Recognition of a HopJ effector by a helical minibinder

A protein surface that mixes charge with exposed hydrocarbon asks two things of a partner: its nonpolar groups must be covered, and its polar groups must be compensated for any water they lose. The site examined here, on the bacterial HopJ type III effector protein, posed this problem with acidic side chains set among leucines, a methionine and aromatic rings.

Target sequence: MHLLEKIKTTPEEVSFTEVIDYIDEHYHFTPTPFKNGACLNEENQNNGSCKIFSFAQLNKLSEEQTLHLFGDYYRKDVLGSLDGTDHQNIRNFMKFGWDGIAFSGKALKSK

Starting binder, 79 residues: SAEERLQEFQEQMERKQGRIGNFRRLIRSAKRLLREEIEAGSSDGAIAKTRRSVELFQELLADVIELKFAAIAAYLAAN

The two are predicted to dock like this:
Amino acid sequence: MHLLEKIKTTPEEVSFTEVIDYIDEHYHFTPTPFKNGACLNEENQNNGSCKIFSFAQLNKLSEEQTLHLFGDYYRKDVLGSLDGTDHQNIRNFMKFGWDGIAFSGKALKSK
Amino acid sequence: SAEERLQEFQEQMERKQGRIGNFRRLIRSAKRLLREEIEAGSSDGAIAKTRRSVELFQELLADVIELKFAAIAAYLAAN
């Protein structure tokens, strides 16, 4: 099953590694600063989040679909410890969604 | 234009309403787990952790609801 179809039909089965591998295969990545609610991400500070949010924007994914791209970082680490201090980009996106995301440039270009 | 601002506002409201719905579902699931843990006689630590999760989801829901009303007020003030 193609990744985009899996995201639309069974997003809870998507793994972080699967998504990163797909992005790296299909896109040229440029580390890019971006804002995520109260979280300011400088160049190269959080490249996994940078890739995932840029990919999700390009493919017009919902907030819930985008959260599931983080796989167990979201479903286990964040949801299992809501007052934790890890994974700040996931935690901020849960609260602010797309309204809180602003990229300073283009992080992904199709190959 | 006024049409573009209205469309953007409507899309923003749909996103916030979806997020509210997601938090409501997470709260229901956490409350169900809490009841199951109490009935099963789970440890005090496990019960306290699940109760804390319910409280934190409720706080997040309240924050998003406040953001929704703030966005409505800002739109009405500008239009």

All structures and changes in binding described here were computed predictions, not experimental observations. The binder lay against the site with two helices, the first supplying most of the positive charge at the interface. A script chose the edits, and each variant was compared with the template, meaning the best design up to that point. Edits always refer to the binder.

N22M replaced an asparagine in the first helix that only grazed target Glu64. The variant ranked far better and became the template. Met22 rested against target Glu64 and Leu67, suggesting that a longer, nonpolar chain covered surface that asparagine could not. The gain came despite the loss of second-helix contacts with target Gly80 and Lys95.

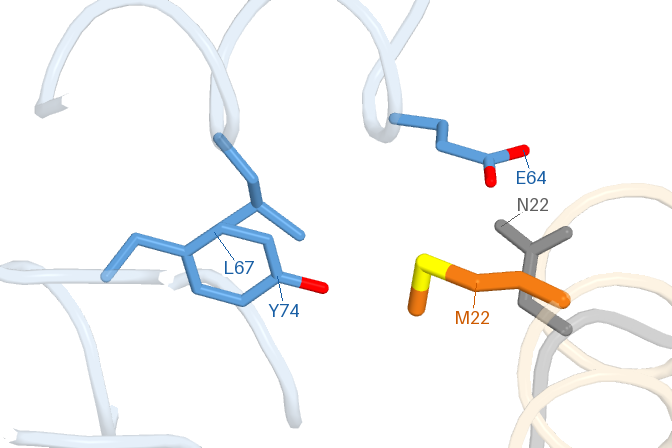
N22M is shown with the old side chain gray, the new one orange, and target Glu64, Leu67 and Tyr74 blue. Dashes in these pictures mark polar contacts in a single prediction; the description keeps to bonds found in a majority of the models.

R19L+R25Y+L26Y+L56H involved both helices. Binder Arg19 had formed salt bridges with target Glu63 and Asp99 and lain against Lys95 and Phe96, hydrogen-bonding to their backbone. Binder Arg25 had paired with target Glu64, while the leucines touched target Leu79, Leu82 and Asp83. Predicted affinity was far lower. Leu19 reached only target Glu63 and Tyr25 had no lasting partner, although Tyr26 gained a hydrogen bond to target Tyr74 and His56 kept the old contacts. The missing arginine interactions were the likeliest cost.

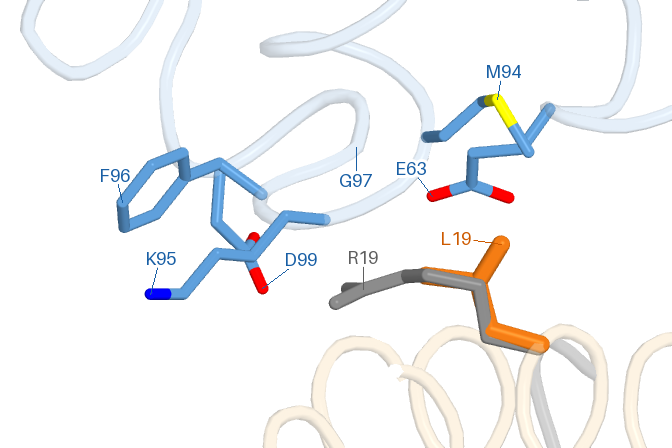
R19L is shown among target Glu63, Lys95, Phe96 and Asp99.

F23V+R25N+L26I+L67I changed residues that touched target Met94, Glu64, Leu79 and Phe96, respectively. This variant ranked worse. Both isoleucines stayed engaged, but Val23 and Asn25 did not, and binder Leu56 and Phe57 slipped off target Leu82. The shorter chains at 23 and 25 probably lacked reach, though their effects could not be separated.

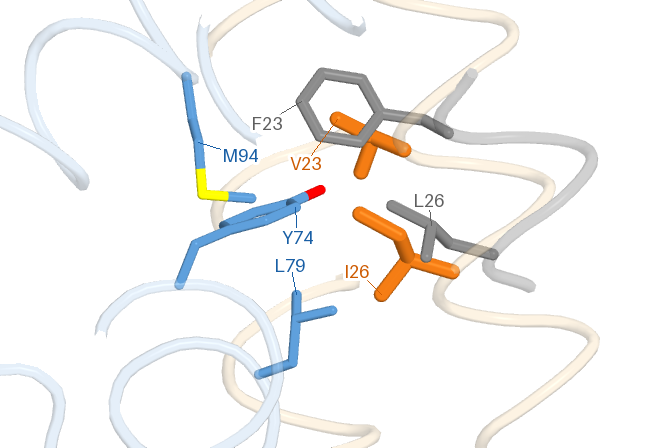
L26I and F23V appear with target Tyr74, Leu79 and Met94.

R19K alone exchanged one cation for another where the binder met target Glu63, Asp99, Lys95 and Phe96. It was predicted to be severely damaging. Lys19 retained the salt bridge to target Glu63 and the backbone bond to Lys95, but none of the other contacts. Charge was apparently insufficient: arginine's flat guanidinium group can pack against neighbours while donating hydrogen bonds over a wider span than lysine's amine.

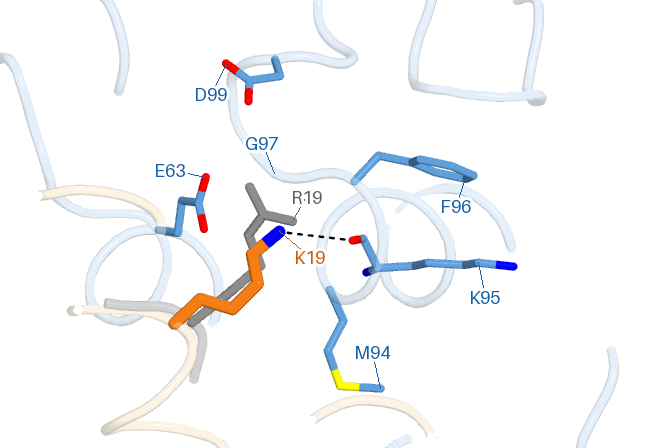
R19K is drawn beside target Glu63, Lys95, Phe96 and Asp99.

K49H+S53A+F57L+F69K lay entirely in the second helix. Lys49 and Ser53 had brushed target Gly80 and Leu82, Phe57 had covered target Leu79 and Leu82, and Phe69 had no regular partner. The variant ranked better, and all four edits entered the template. His49 hydrogen-bonded to the backbone of target Gly80, Leu57 kept only target Leu82, Ala53 remained marginal and Lys69 stayed free. The bond to the loop may have helped, but no edit was tested alone.

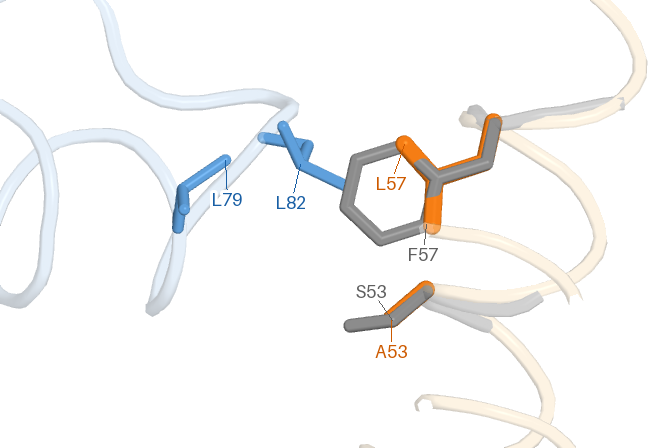
F57L and S53A are shown near target Leu79 and Leu82.

R19Y put an aromatic ring in place of the arginine, which in this template still held target Glu63, Lys95 and Phe96. The result ranked far worse, and no reliable bound arrangement emerged. Tyrosine, neutral and rigid, presumably could not reproduce the salt bridge and backbone bonds.

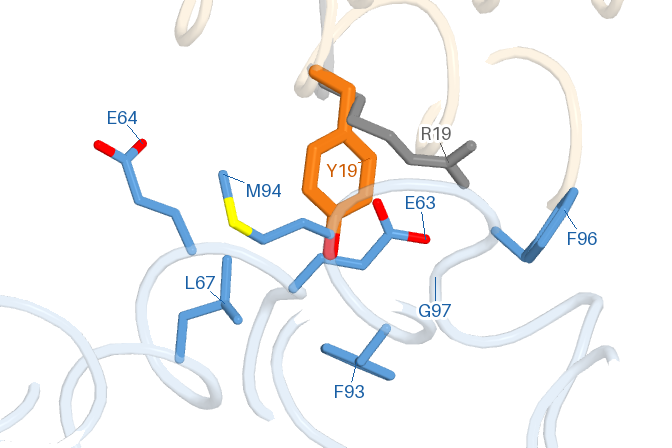
R19Y is laid onto the template's pose beside target Glu63, Met94 and Phe96.

K16L+F23L+L57M+L60P altered the binder's partners for target Asp99, Met94, Leu82 and Lys95, in that order. Predicted affinity fell sharply. Met57 preserved its contact, Leu23 scarcely reached the target, and Leu16 and Pro60 disengaged. Proline lacks the amide hydrogen that a helix needs, so distortion of the second helix was a plausible contributor, alongside thinner packing at 23.

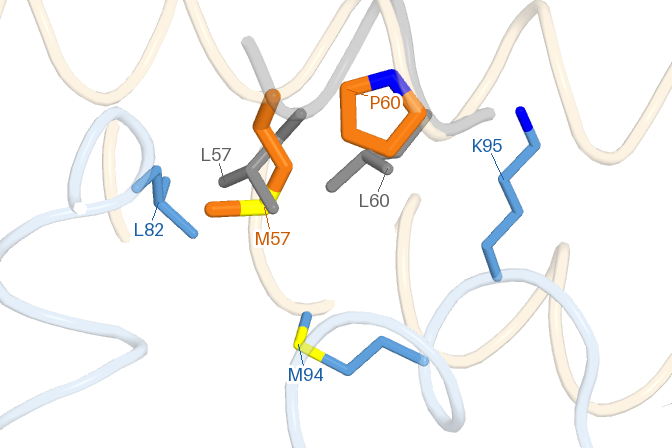
L57M and L60P appear with target Leu82, Met94 and Lys95.

In K16F+G21A+E37Q+E55Q, only the lysine had made a steady contact, a salt bridge to target Asp99. The ranking was essentially unchanged, and the template was kept. None of the new side chains engaged the target, while binder Asp63 and Val64 took over from Leu60 against target Lys95. The bridge from position 16 thus seemed dispensable, or at least easily offset.

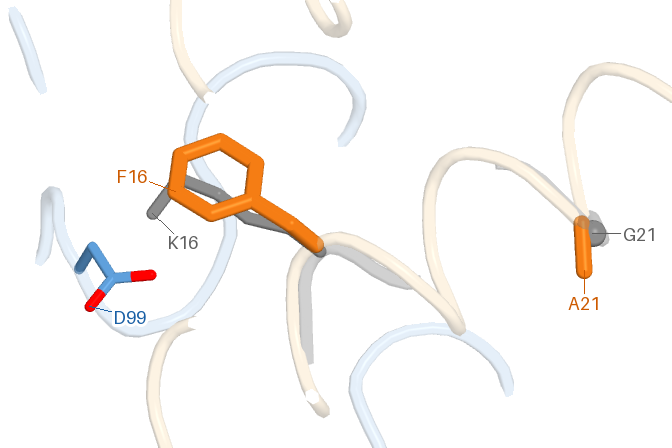
K16F and G21A are drawn with target Asp99.

R19K was then applied to the current template, again replacing the arginine that joined target Glu63 to the Lys95 and Phe96 backbone. It ranked far worse here too. Lysine kept the salt bridge but bonded to the backbone of target Met94 instead, and binder Leu67 lost target Phe96. Agreement between two backgrounds strengthened the inference that arginine's geometry mattered.

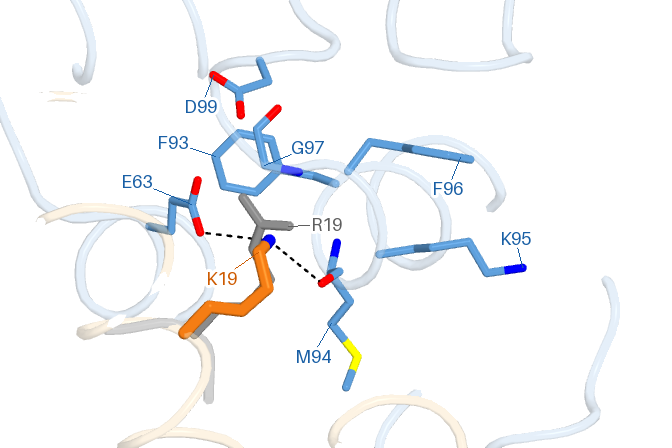
R19K is shown with target Glu63, Met94, Lys95 and Phe96.

Q12R+F23L+A53L+L60W replaced Gln12 and Ala53, which skimmed target Asp99 and Leu82, and Phe23 and Leu60, which rested on target Met94 and Lys95. The combination was predicted to be highly damaging. Leu53 packed against target Leu82 and Trp60 spread across Leu82, Met94 and Lys95, but Arg12 stayed peripheral and Leu23 lost contact. Binder Arg19 also let go of target Phe96, so the added bulk may have displaced more valuable interactions.

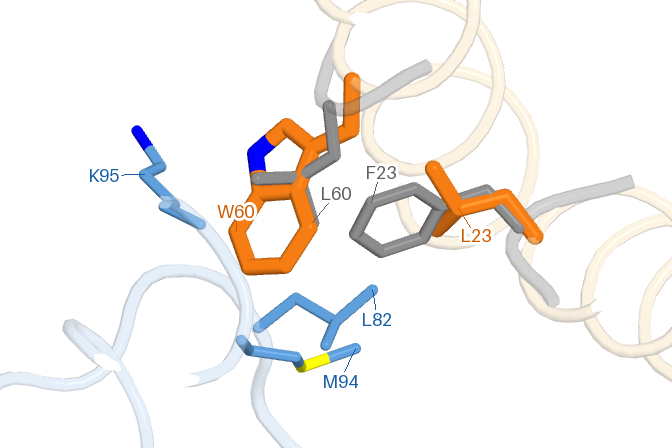
L60W and F23L appear beside target Leu82, Met94 and Lys95.

R15K+R19N+A53F+L56Y changed Arg15, which lay on target Trp98 and paired with Asp99, along with the backbone-binding Arg19 and two residues facing target Leu82. The variant ranked far worse and could not be placed on the target with confidence. A short, neutral residue at 19 may have been enough to explain this, leaving the other edits hard to judge.

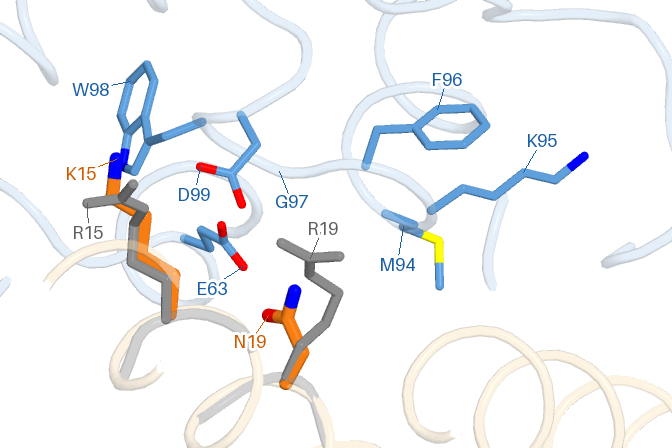
R19N and R15K are laid onto the template's pose near target Glu63, Phe96, Trp98 and Asp99.

Q17K+G18A+A53K+L67M combined two noncontacting positions with Ala53, at the edge of target Leu82, and binder Leu67, which touched target Phe96. The set was predicted to be tolerated, without advantage. Lys53 hydrogen-bonded to the backbone of target Leu79, Met67 touched target Lys95 and Phe96, and binder Asp63 paired with that lysine. The contacts did not explain why these additions brought no gain.

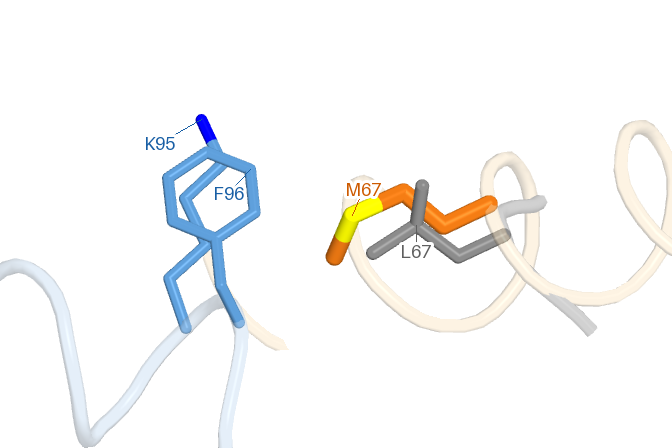
L67M is shown against target Lys95 and Phe96.

Q12R+G21A+G45A+A53K replaced two glycines without target partners and the residues that skimmed target Asp99 and Leu82. Predicted affinity stayed about level. Arg12 formed a salt bridge with target Asp99, Lys53 again reached the backbone of target Leu79, and binder Asp63 replaced Leu60 against target Lys95. Such peripheral polar bonds perhaps returned little more than the cost of shedding water.

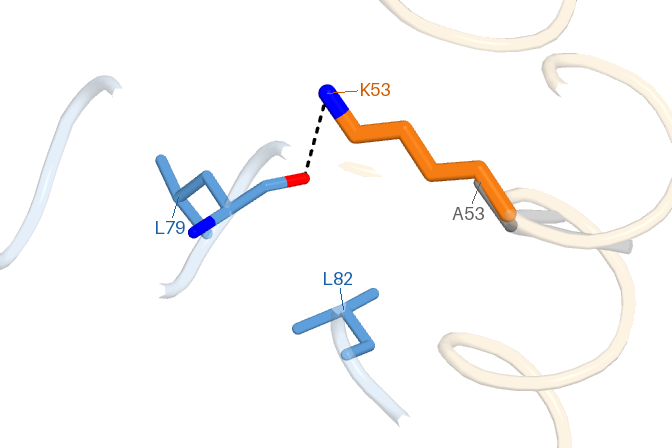
A53K is drawn near target Leu79 and Leu82.

Q12H+M22W+F23A+L56N altered the glutamine near target Asp99 and the side chains covering target Glu64 and Leu67, Met94, and Leu82 and Asp83. It ranked far worse. His12 bonded to target Asp99 and Trp22 extended to target Met94, but Ala23 made no contact and Asn56 kept only target Leu82. Binder Arg19 and Leu26 also lost packing. A larger ring at 22 seemingly could not make up for these losses, and may have contributed to them.

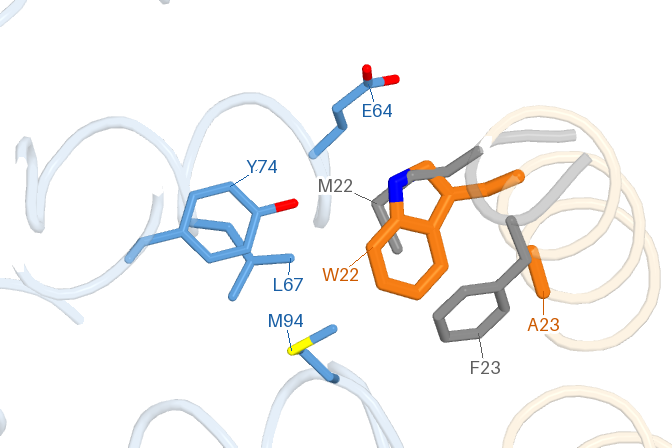
M22W and F23A appear with target Glu64, Leu67, Tyr74 and Met94.

R25K changed only the arginine paired with target Glu64. The variant ranked about the same and was not carried forward. Lys25 maintained the salt bridge, and binder Asp63 picked up target Lys95. Unlike position 19, this position appeared to be served by either long cation.

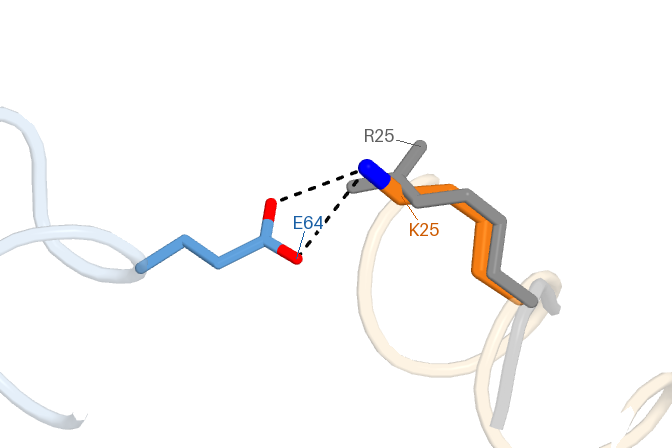
R25K is shown beside target Glu64.

R15L+L56I+L60I+L67R removed the arginine on target Trp98 and Asp99 and three leucines lying along target Leu82, Asp83, Lys95 and Phe96. Much lower affinity was predicted. Ile56 held its contacts, but Leu15 disengaged, Ile60 and Arg67 made only glancing contact, and binder Arg19 traded its backbone bond to target Phe96 for one to Met94. Several losses around the same target segment probably added up.

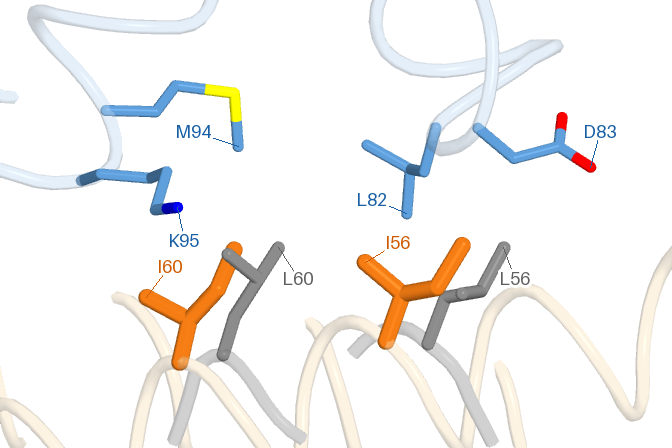
L56I and L60I are drawn with target Leu82, Asp83, Met94 and Lys95.

L67M by itself replaced the binder leucine resting on target Phe96. The edit was predicted to be neutral, and the template stood. Methionine touched the same ring, suggesting that either medium-sized nonpolar chain suited it.

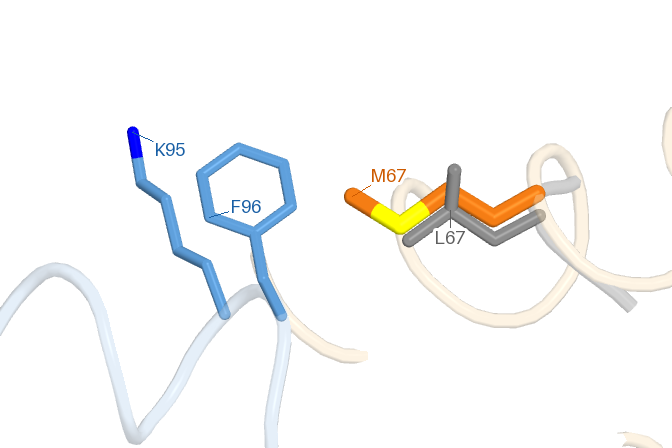
L67M appears next to target Lys95 and Phe96.

K16T+R19K+M22S+L67F changed the lysine paired with target Asp99, the backbone-binding arginine, the methionine on target Glu64 and Leu67, and the leucine on target Phe96. It ranked far worse, with no dependable model of the complex. R19K had been predicted to be very damaging alone, and a small polar serine probably also gave up the packing of Met22.

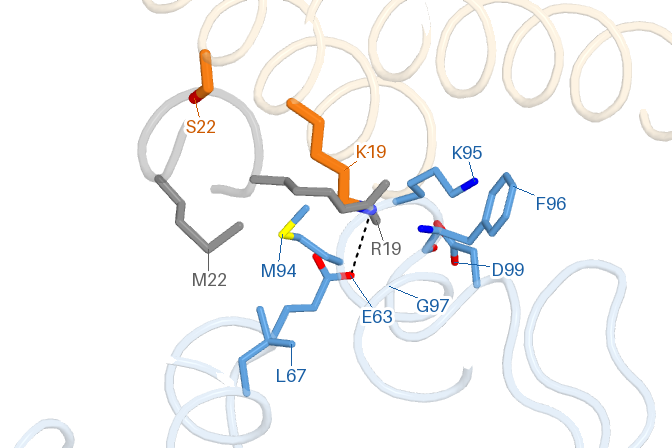
R19K and M22S are shown with target Glu63, Leu67, Lys95 and Phe96.

The best design overall carried N22M+K49H+S53A+F57L+F69K. It ranked far better than the start, and its interface was predicted with confidence.

Final sequence: SAEERLQEFQEQMERKQGRIGMFRRLIRSAKRLLREEIEAGSSDGAIAHTRRAVELLQELLADVIELKKAAIAAYLAAN

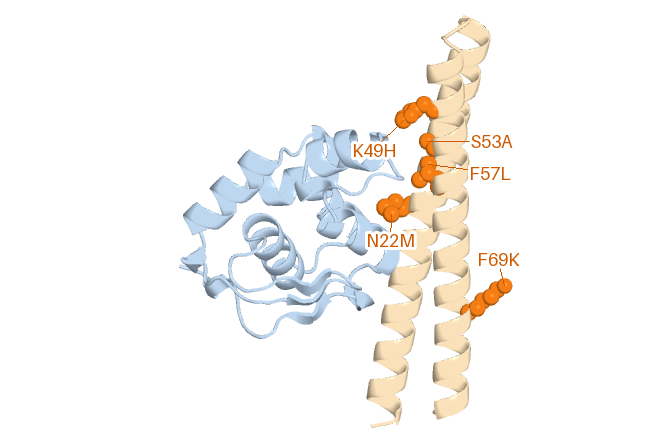
The whole final complex is shown with the target pale blue, the binder pale orange, and side chains that differ from the start as orange spheres.

The predictions most clearly favored two residues on the binder's first helix. One was arginine at 19, linking target Glu63 to the backbone of Lys95 and Phe96; every variant lacking it ranked far worse, even with lysine there. The other was methionine at 22, a flexible nonpolar cover for target Glu64 and Leu67. Phenylalanine at 23 against target Met94, arginine at 15 against target Trp98 and Asp99, and leucines at 56 and 60 against target Leu82 and Lys95 also seemed worth keeping, although that evidence came only from combined edits. The same caution applied to histidine at 49 and leucine at 57, which were favored as part of a group.

There was more latitude at binder position 25, which accepted arginine or lysine, at 67, which accepted leucine or methionine, and at 16, whose salt bridge could be spared. Extra polar bonds from 12 and 53 brought no predicted benefit. On the whole, the predictions favored avoiding smaller side chains at 23, proline or a bulky ring at 60, and any added contact that came at the expense of the backbone bonds made by Arg19.